# Designing a minibinder against an oxidoreductase

The target is an oxidoreductase from leotiomyceta.

Target sequence: MLKNTDAEYPPTLIFTSATAALKGSANCASFATGKFAMRALAQSLAREFGPKGIHVNHAIIDGVIDIERTAHYKFDHPEAKIKPEAIADAYWYLHTQPRTCFTNEIDMRPAVEKW

Starting binder: MSSISELDLVRFRLPSLDISSKLSKKKTRINILILPLPLNEDVEELSKTIKDFIEKNKEDPDIFIVVQ

A model of the two together, with the target as the first chain:
């Protein structure tokens, strides 16, 4: 990781996760257990790799992402889907953070999401 | 749902590829690692897989994205 002297920013490791890492909903025990475990792993790796200059982040993305494969999902509100560009912008922000202020976890949802 | 739900595929795996495409415009190397959920796998094994992935690619990529 530290050998990439052409890179402007240190390496970033991002776990793309979901609300299932935060709550165990009824009838979702196996899925939620796995997501909780990955959240714990992200925290552990953040503590291990942070001193080595590697930014580890757990990103909660909860909502349908607006891509061609999701065009068939219907919602009552025009802003119910997350634009992939917005997530990419957030990931870029994480990558460009200084070592003095690493963000360990973010939670991204449409403003109108009921949860 | 058996191993990977349609919702997981649509929410995480496919959008992660689209997100990485938009990040590439920033002249940043991106590597994506797809891992199974630790339902039937040792978390220590997943940790080792992630560490090995980082070590194998430490000279090239600036951003590593883990999806499931």
């Amino acid at each position: 990781m530290l050998k990439n002297t052409d890179a402007e920013y240190p390496p970033t490791l991002i776990f793309t996760s979901a609300t299932a890492a935060l709550k165990g909903s009824a009838n979702c025990a196996s899925f939620a257990t796995g997501k909780f475990a990955m959240r714990a792993l992200a925290q552990s790796l953040a503590r291990e790799f942070g001193p080595k200059g590697i930014h580890v982040n757990h990103a909660i993305i909860d909502g349908v992402i607006d891509i061609e494969r999701t065009a068939h999902y219907k919602f009552d509100h025009p802003e119910a889907k997350i634009k992939p560009e917005a997530i990419a912008d957030a990931y870029w922000y994480l990558h460009t953070q200084p070592r003095t202020c690493f963000t360990n976890e973010i939670d991204m949802r449409p403003a109108v999401e009921k949860w | 749902m058996s191993s990977i739900s349609e919702l997981d595929l649509v929410r995480f795996r496919l959008p992660s590829l689209d997100i990485s495409s938009k990040l590439s415009k920033k002249k940043t190397r991106i590597n994506i690692l797809i891992l199974p959920l630790p339902l039937n796998e040792d978390v220590e094994e997943l940790s080792k897989t992630i560490k090995d992935f980082i070590e194998k690619n430490k000279e090239d990529p600036d951003i590593f994205i883990v999806v499931q």

Every structure and binding outcome described here comes from computational prediction rather than measurement.

## Candidate 1

Is the K58->R variant predicted to be a stronger binder? No, it binds about as well in the model. Neither positively charged side chain makes lasting contact with the target from this loop. The starting design remains the incumbent, the best design so far.

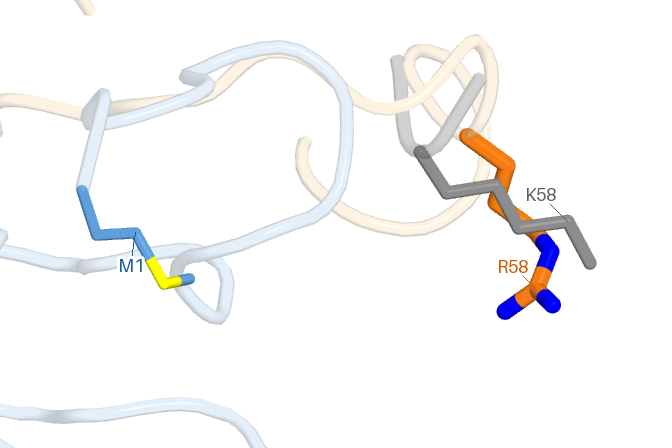
K58->R near target M1, with the old side chain gray, the new one orange and the target blue. The close-ups each come from a single predicted structure, whose polar contacts are dashed; the description keeps to bonds found in a majority of the models.

## Candidate 2

Is predicted binding diminished in the P15->A/L46->K/E59->K variant? No, it is undiminished, but no better, so the incumbent stays. In the binder's first helix, P15 rests against target I65 and I67, while the smaller alanine reaches only I65. Binder L46 and E59 only graze the target, and the lysines replacing them find no steady partner.

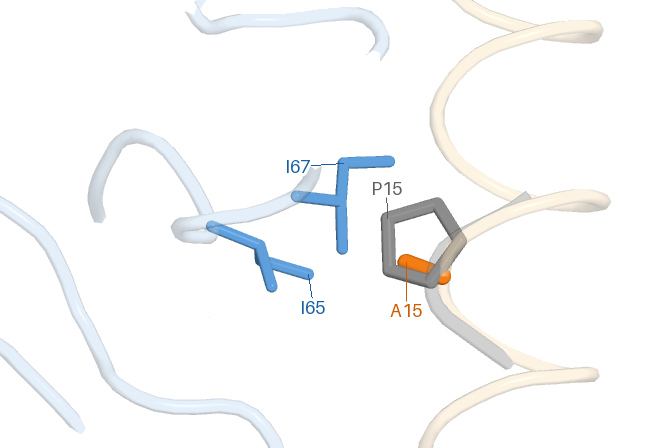
P15->A beside target I65 and I67.

## Candidate 3

Is the binder expected to be worse than the incumbent after L37->D/V67->S? No, it is about the same, and neither swap is kept. Aspartate gives up the loop leucine's packing on target F31, G34 and K35, while binder position 67 skims target T16 either way. New contacts elsewhere, including a salt bridge from binder R11 to target E113, may compensate.

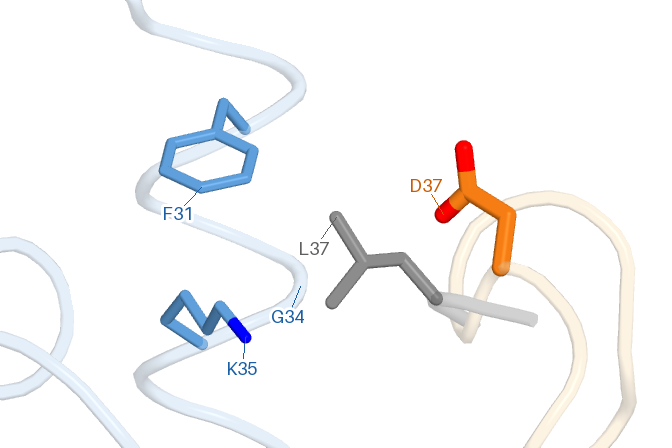
L37->D with target F31, G34 and K35.

## Candidate 4

Is the K26->H/F64->M variant a stronger binder in the model? Yes, stronger, and it becomes the incumbent. Position 64 lies in the binder's second strand, whose backbone hydrogen-bonds to target T12 and I14. Methionine preserves that pairing and extends the packing from target L13 to P11 and T12, perhaps because a flexible chain follows this surface better than a rigid ring. Binder H26 lies against target W92, as the lysine did. Neither swap can be credited alone.

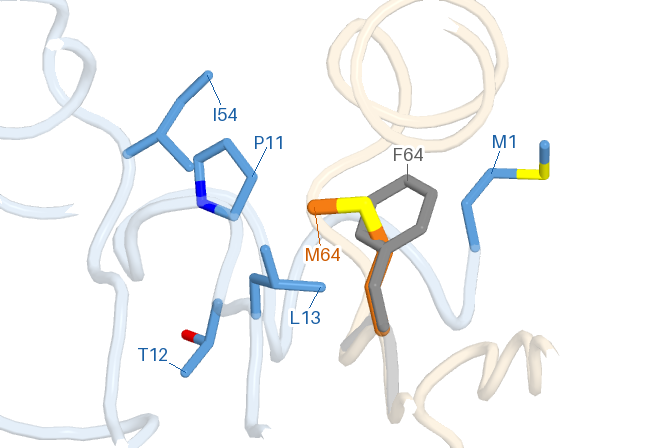
F64->M among target P11, T12, L13 and I54.

## Candidate 5

Is modelled binding diminished in the R11->I/K27->D/I50->T variant? Yes, greatly, and the swaps are discarded. No reliable bound arrangement emerges, so only the old contacts offer clues. In the incumbent, R11 and K27 have no stable target partner, whereas I50, in the second helix, sits against target F15 and L45. A smaller, polar threonine may suit that hydrophobic patch poorly.

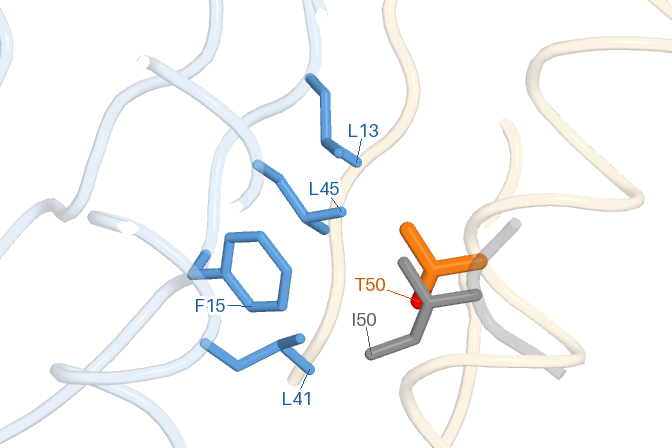
I50->T with target L13, F15, L41 and L45.

## Candidate 6

Is the binder predicted to be worse after R11->I alone? No, it is about the same, and the incumbent stands. Neither side chain holds onto the target from this first-helix position. That points to I50->T, K27->D or the combination as the source of the previous large loss.

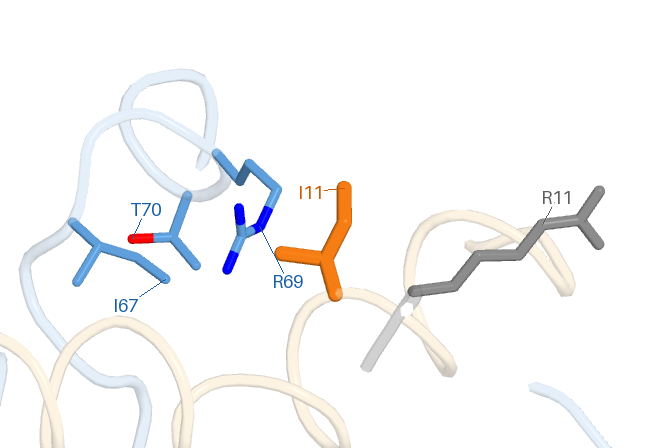
R11->I near target I67, R69 and T70, with the old binder laid onto the new pose.

## Candidate 7

Is the D8->I variant computed to bind more strongly? Yes, and the swap is carried forward. Aspartate at this first-helix position has no lasting contact, while isoleucine brushes target F31. Neighbouring binder L7 also settles against that ring, and binder R11 meets target G63. Replacing a charge with a hydrophobic group beside an aromatic residue plausibly helps, although the direct contact is light.

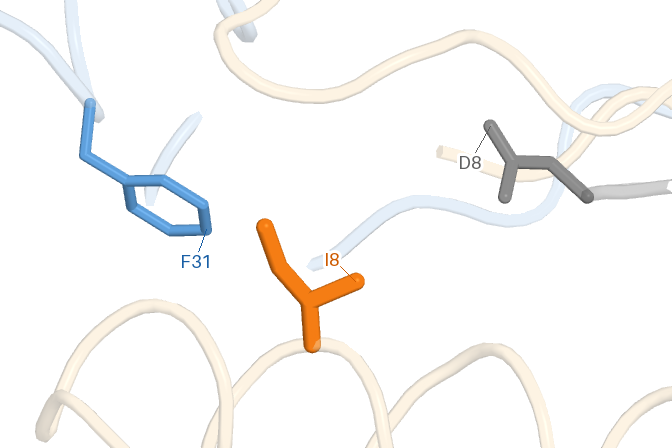
D8->I beside target F31, with the old binder overlaid on the new pose.

## Candidate 8

Is predicted binding diminished in the E6->I/F12->M variant? Yes, diminished, so the incumbent stays. The ring of binder F12, in the first helix, spans target S17, A18, F31 and K35, of which methionine retains only A18. Binder position 6 loses just a glancing touch on target Y73. The missing aromatic surface is the likelier cause, though it is not tested separately.

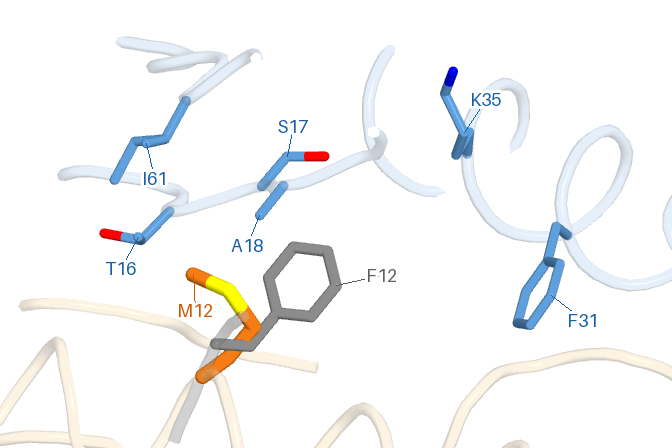
F12->M among target S17, A18, F31 and K35.

## Candidate 9

Is the binder expected to be worse than the incumbent after L23->V/I50->F/K51->M? Yes, far worse, and it is set aside. Shortening binder L23 loses target Y91 and W92, leaving A88. In the second helix, methionine cannot replace the salt bridge from binder K51 to target E48. Binder F50 reaches target L13, F15, L45 and F49, but the binder now docks differently, so this wider reach need not mean a better fit.

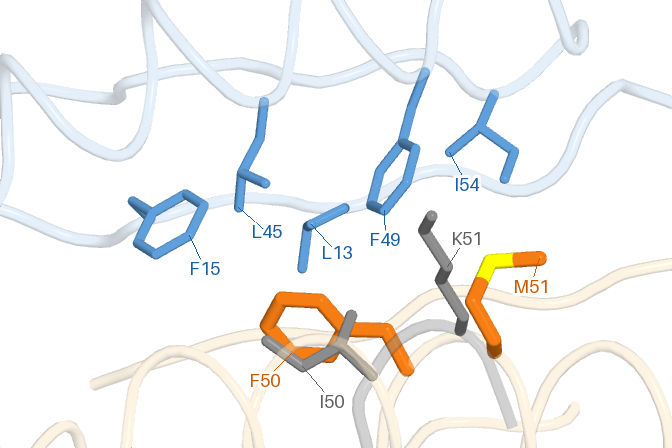
I50->F/K51->M near target F15, L45 and F49, with the old binder laid onto the new pose.

## Candidate 10

Is the E6->R/R11->I/K56->E variant a stronger binder? No, it is predicted to be weaker and is dropped. In this incumbent, R11 forms a salt bridge with target D62 and a hydrogen bond to the backbone of target G63. Isoleucine can make neither, which may explain why a previously harmless swap now accompanies a loss. Binder R6 and E56 find no steady partner, and binder F12 slips off target S17 and K35.

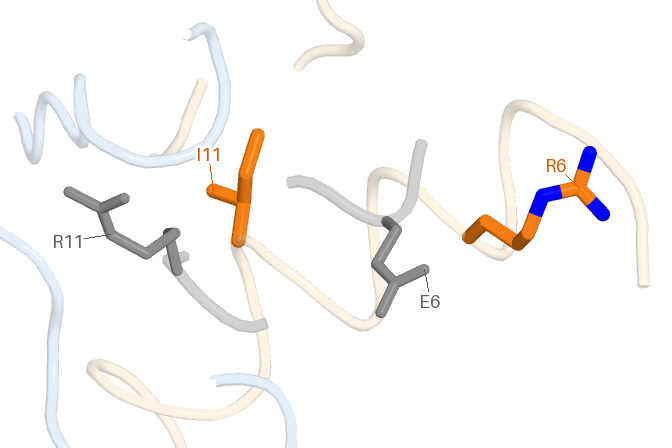
R11->I/E6->R with the old binder overlaid on the new pose and no target residue near enough to draw.

## Candidate 11

Is computed binding diminished in the I30->V/V43->M/K51->R variant? No, it is enhanced, and all three swaps are kept. In the second helix, the longer M43 reaches target A37, where valine had no stable contact. Binder R51 retains the salt bridge to target E48 and packing on L45 but leaves F49. Binder position 30 stays out of contact. Methionine's reach may contribute, but no swap is isolated.

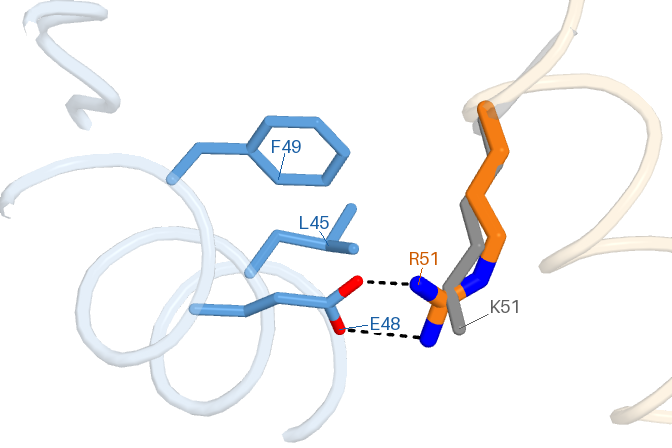
K51->R with target L45, E48 and F49.

## Candidate 12

Is the binder worse in the model after Q68->M? No, it is about the same, and the incumbent keeps its glutamine. The binder's last residue trades a hydrogen bond to target K35 for hydrophobic contact with target F31, apparently an even exchange.

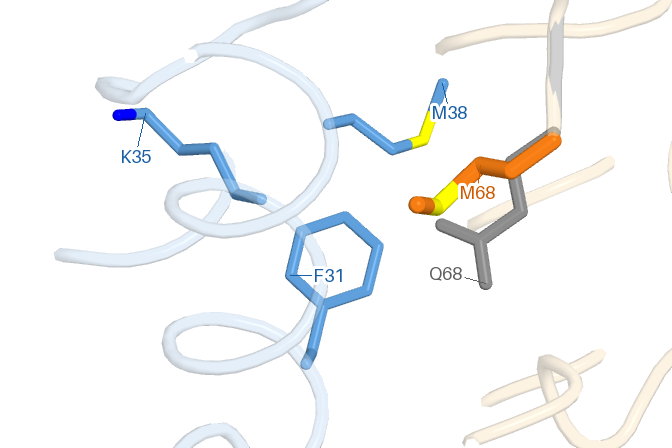
Q68->M near target F31, K35 and M38.

## Candidate 13

Is the D18->E/S47->E variant predicted to be a stronger binder? Yes, stronger, and it takes over as incumbent. In the first helix, E18 keeps aspartate's contacts with target I67 and P84. In the second, E47 lies against target L41, which serine hardly reached, and elsewhere binder K22 regains a salt bridge with target E85. Glutamate's longer carbon stem may add packing while leaving its charge in water, though the two swaps' shares are unknown.

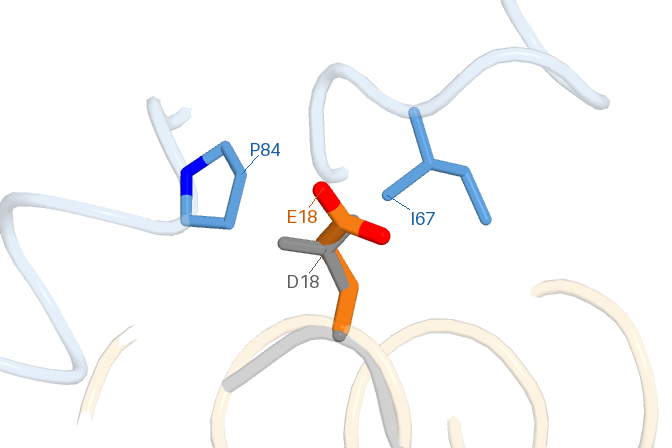
D18->E beside target I67 and P84.

## Candidate 14

Is modelled binding diminished in the T28->P/Q68->N variant? Yes, diminished, and neither swap is adopted. Both loop positions keep their partners: binder P28 touches target W92, and binder N68 hydrogen-bonds to target K35. With gains and losses elsewhere, the contacts give no clear explanation.

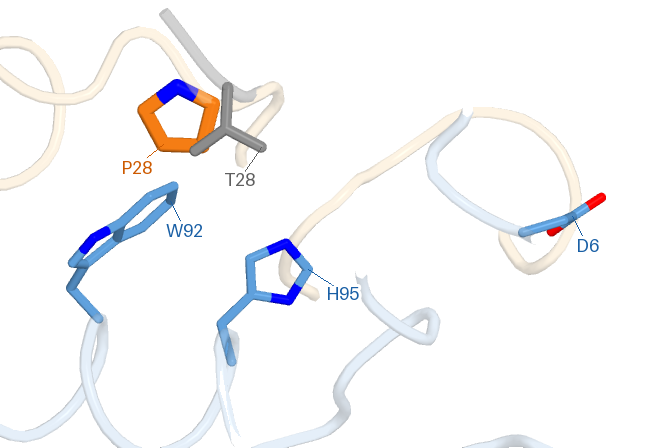
T28->P with target D6, W92 and H95.

## Candidate 15

Is the binder expected to be worse than the incumbent after R11->I/K58->R? Yes, worse, so the incumbent holds. Binder position 11 only skims target V64 and I65 before and after, and position 58 stays against target I54. Each swap was neutral alone in an earlier design. Here binder L46 leaves target L41 and binder V67 leaves target T16, so the cost may be indirect.

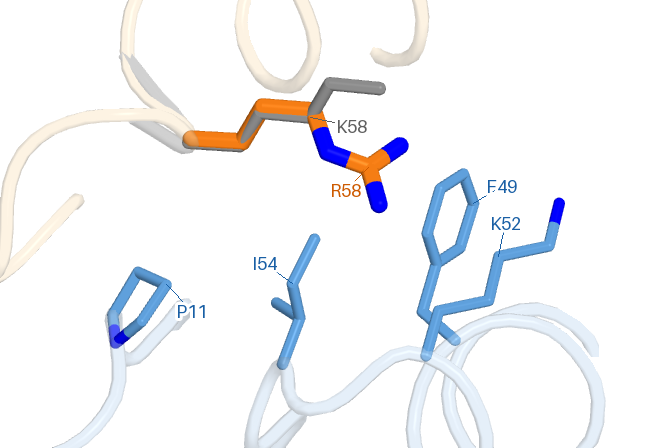
K58->R near target P11, F49, K52 and I54.

## Candidate 16

Is the H26->L/P61->K variant a stronger binder? No, it is predicted to be much weaker and is rejected. Leucine loses histidine's contact with target W92 and merely grazes target D89. In the loop before the binder's second strand, lysine meets target E8 where proline met A7, and the whole binder shifts. Lost tryptophan packing, a loop loosened without its proline, or both could be responsible.

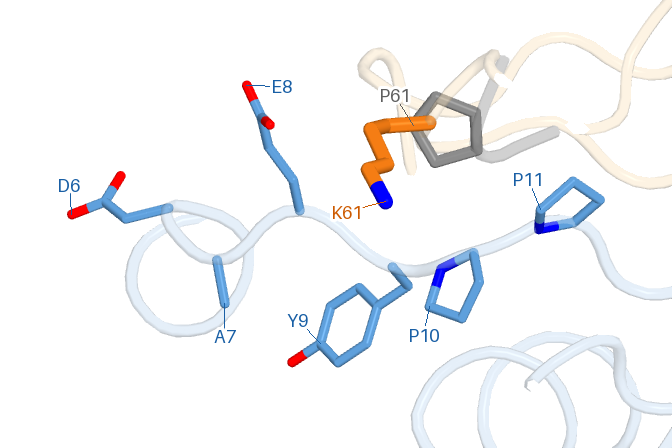
P61->K along target D6 to P11, including A7 and E8.

## Candidate 17

Is predicted binding diminished in the P15->A/K58->R/Q68->N variant? Yes, diminished, and the incumbent is unchanged. Binder A15 again fails to reach target I67, while binder R58 stays on target I54. Binder N68 adds a backbone hydrogen bond with target K35 and packing on M38, but binder F12 loses target F31 and K35. Looser packing along the first helix may outweigh the gains at the tail.

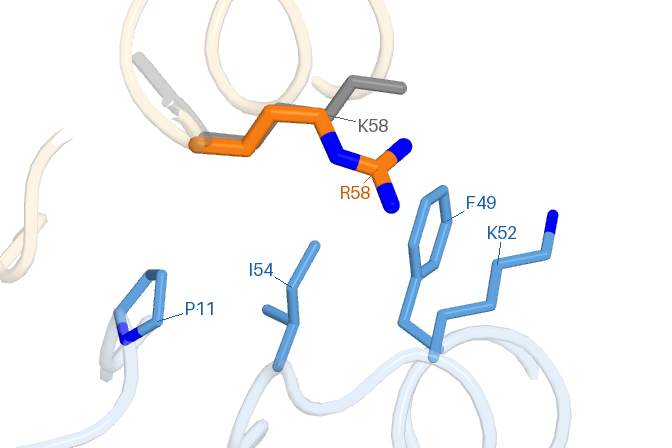
K58->R with target P11, F49, K52 and I54.

## What the predictions favor

The best design overall is candidate 13, predicted to bind far better than the start. It carries D8->I/D18->E/K26->H/I30->V/V43->M/S47->E/K51->R/F64->M.

Final binder: MSSISELILVRFRLPSLEISSKLSKHKTRVNILILPLPLNEDMEELEKTIRDFIEKNKEDPDIMIVVQ

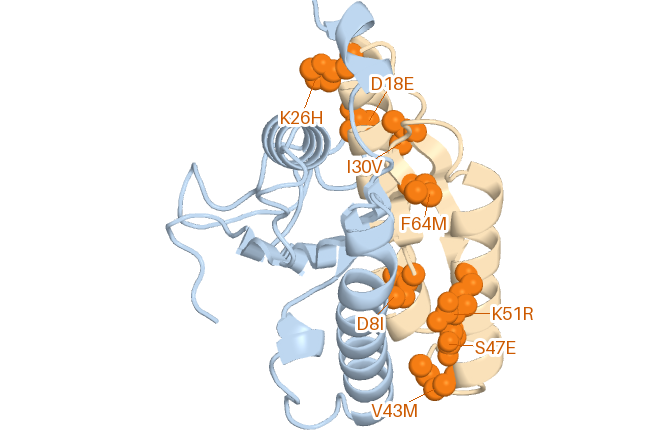
The final complex, with the target pale blue, the binder pale orange and side chains that differ from the start as orange spheres.

The predictions favor a binder that pairs a strand with the target and packs two helices against largely hydrophobic surfaces. Binder positions 62, 64 and 66 supply backbone hydrogen bonds to target T12, I14 and T16, with a flexible methionine fitting well at 64.

In the first helix, they favor hydrophobic isoleucine at 8 beside target F31, the only gain traced to a single swap. The best design also has an aromatic ring at 12, proline at 15, and aliphatic side chains at 19 and 23 against target A88 and Y91. Binder L23 and H26 cover target W92, while lysines at 22 and 25 pair with target E85 and D89.

In the second helix, they favor side chains at 43 and 47 long enough to reach target A37 and L41, isoleucine at 50 against target F15, and a positive charge at 51 facing target E48.

What to avoid is less certain, because every loss comes from combined swaps. The largest predicted losses accompany a polar or bulkier residue at binder position 50, a shorter one at 23, an uncharged one at 51, or replacement of H26 and P61 together. The predictions also discourage removing the ring of binder F12, or assuming that a swap tolerated in one design stays harmless in the next.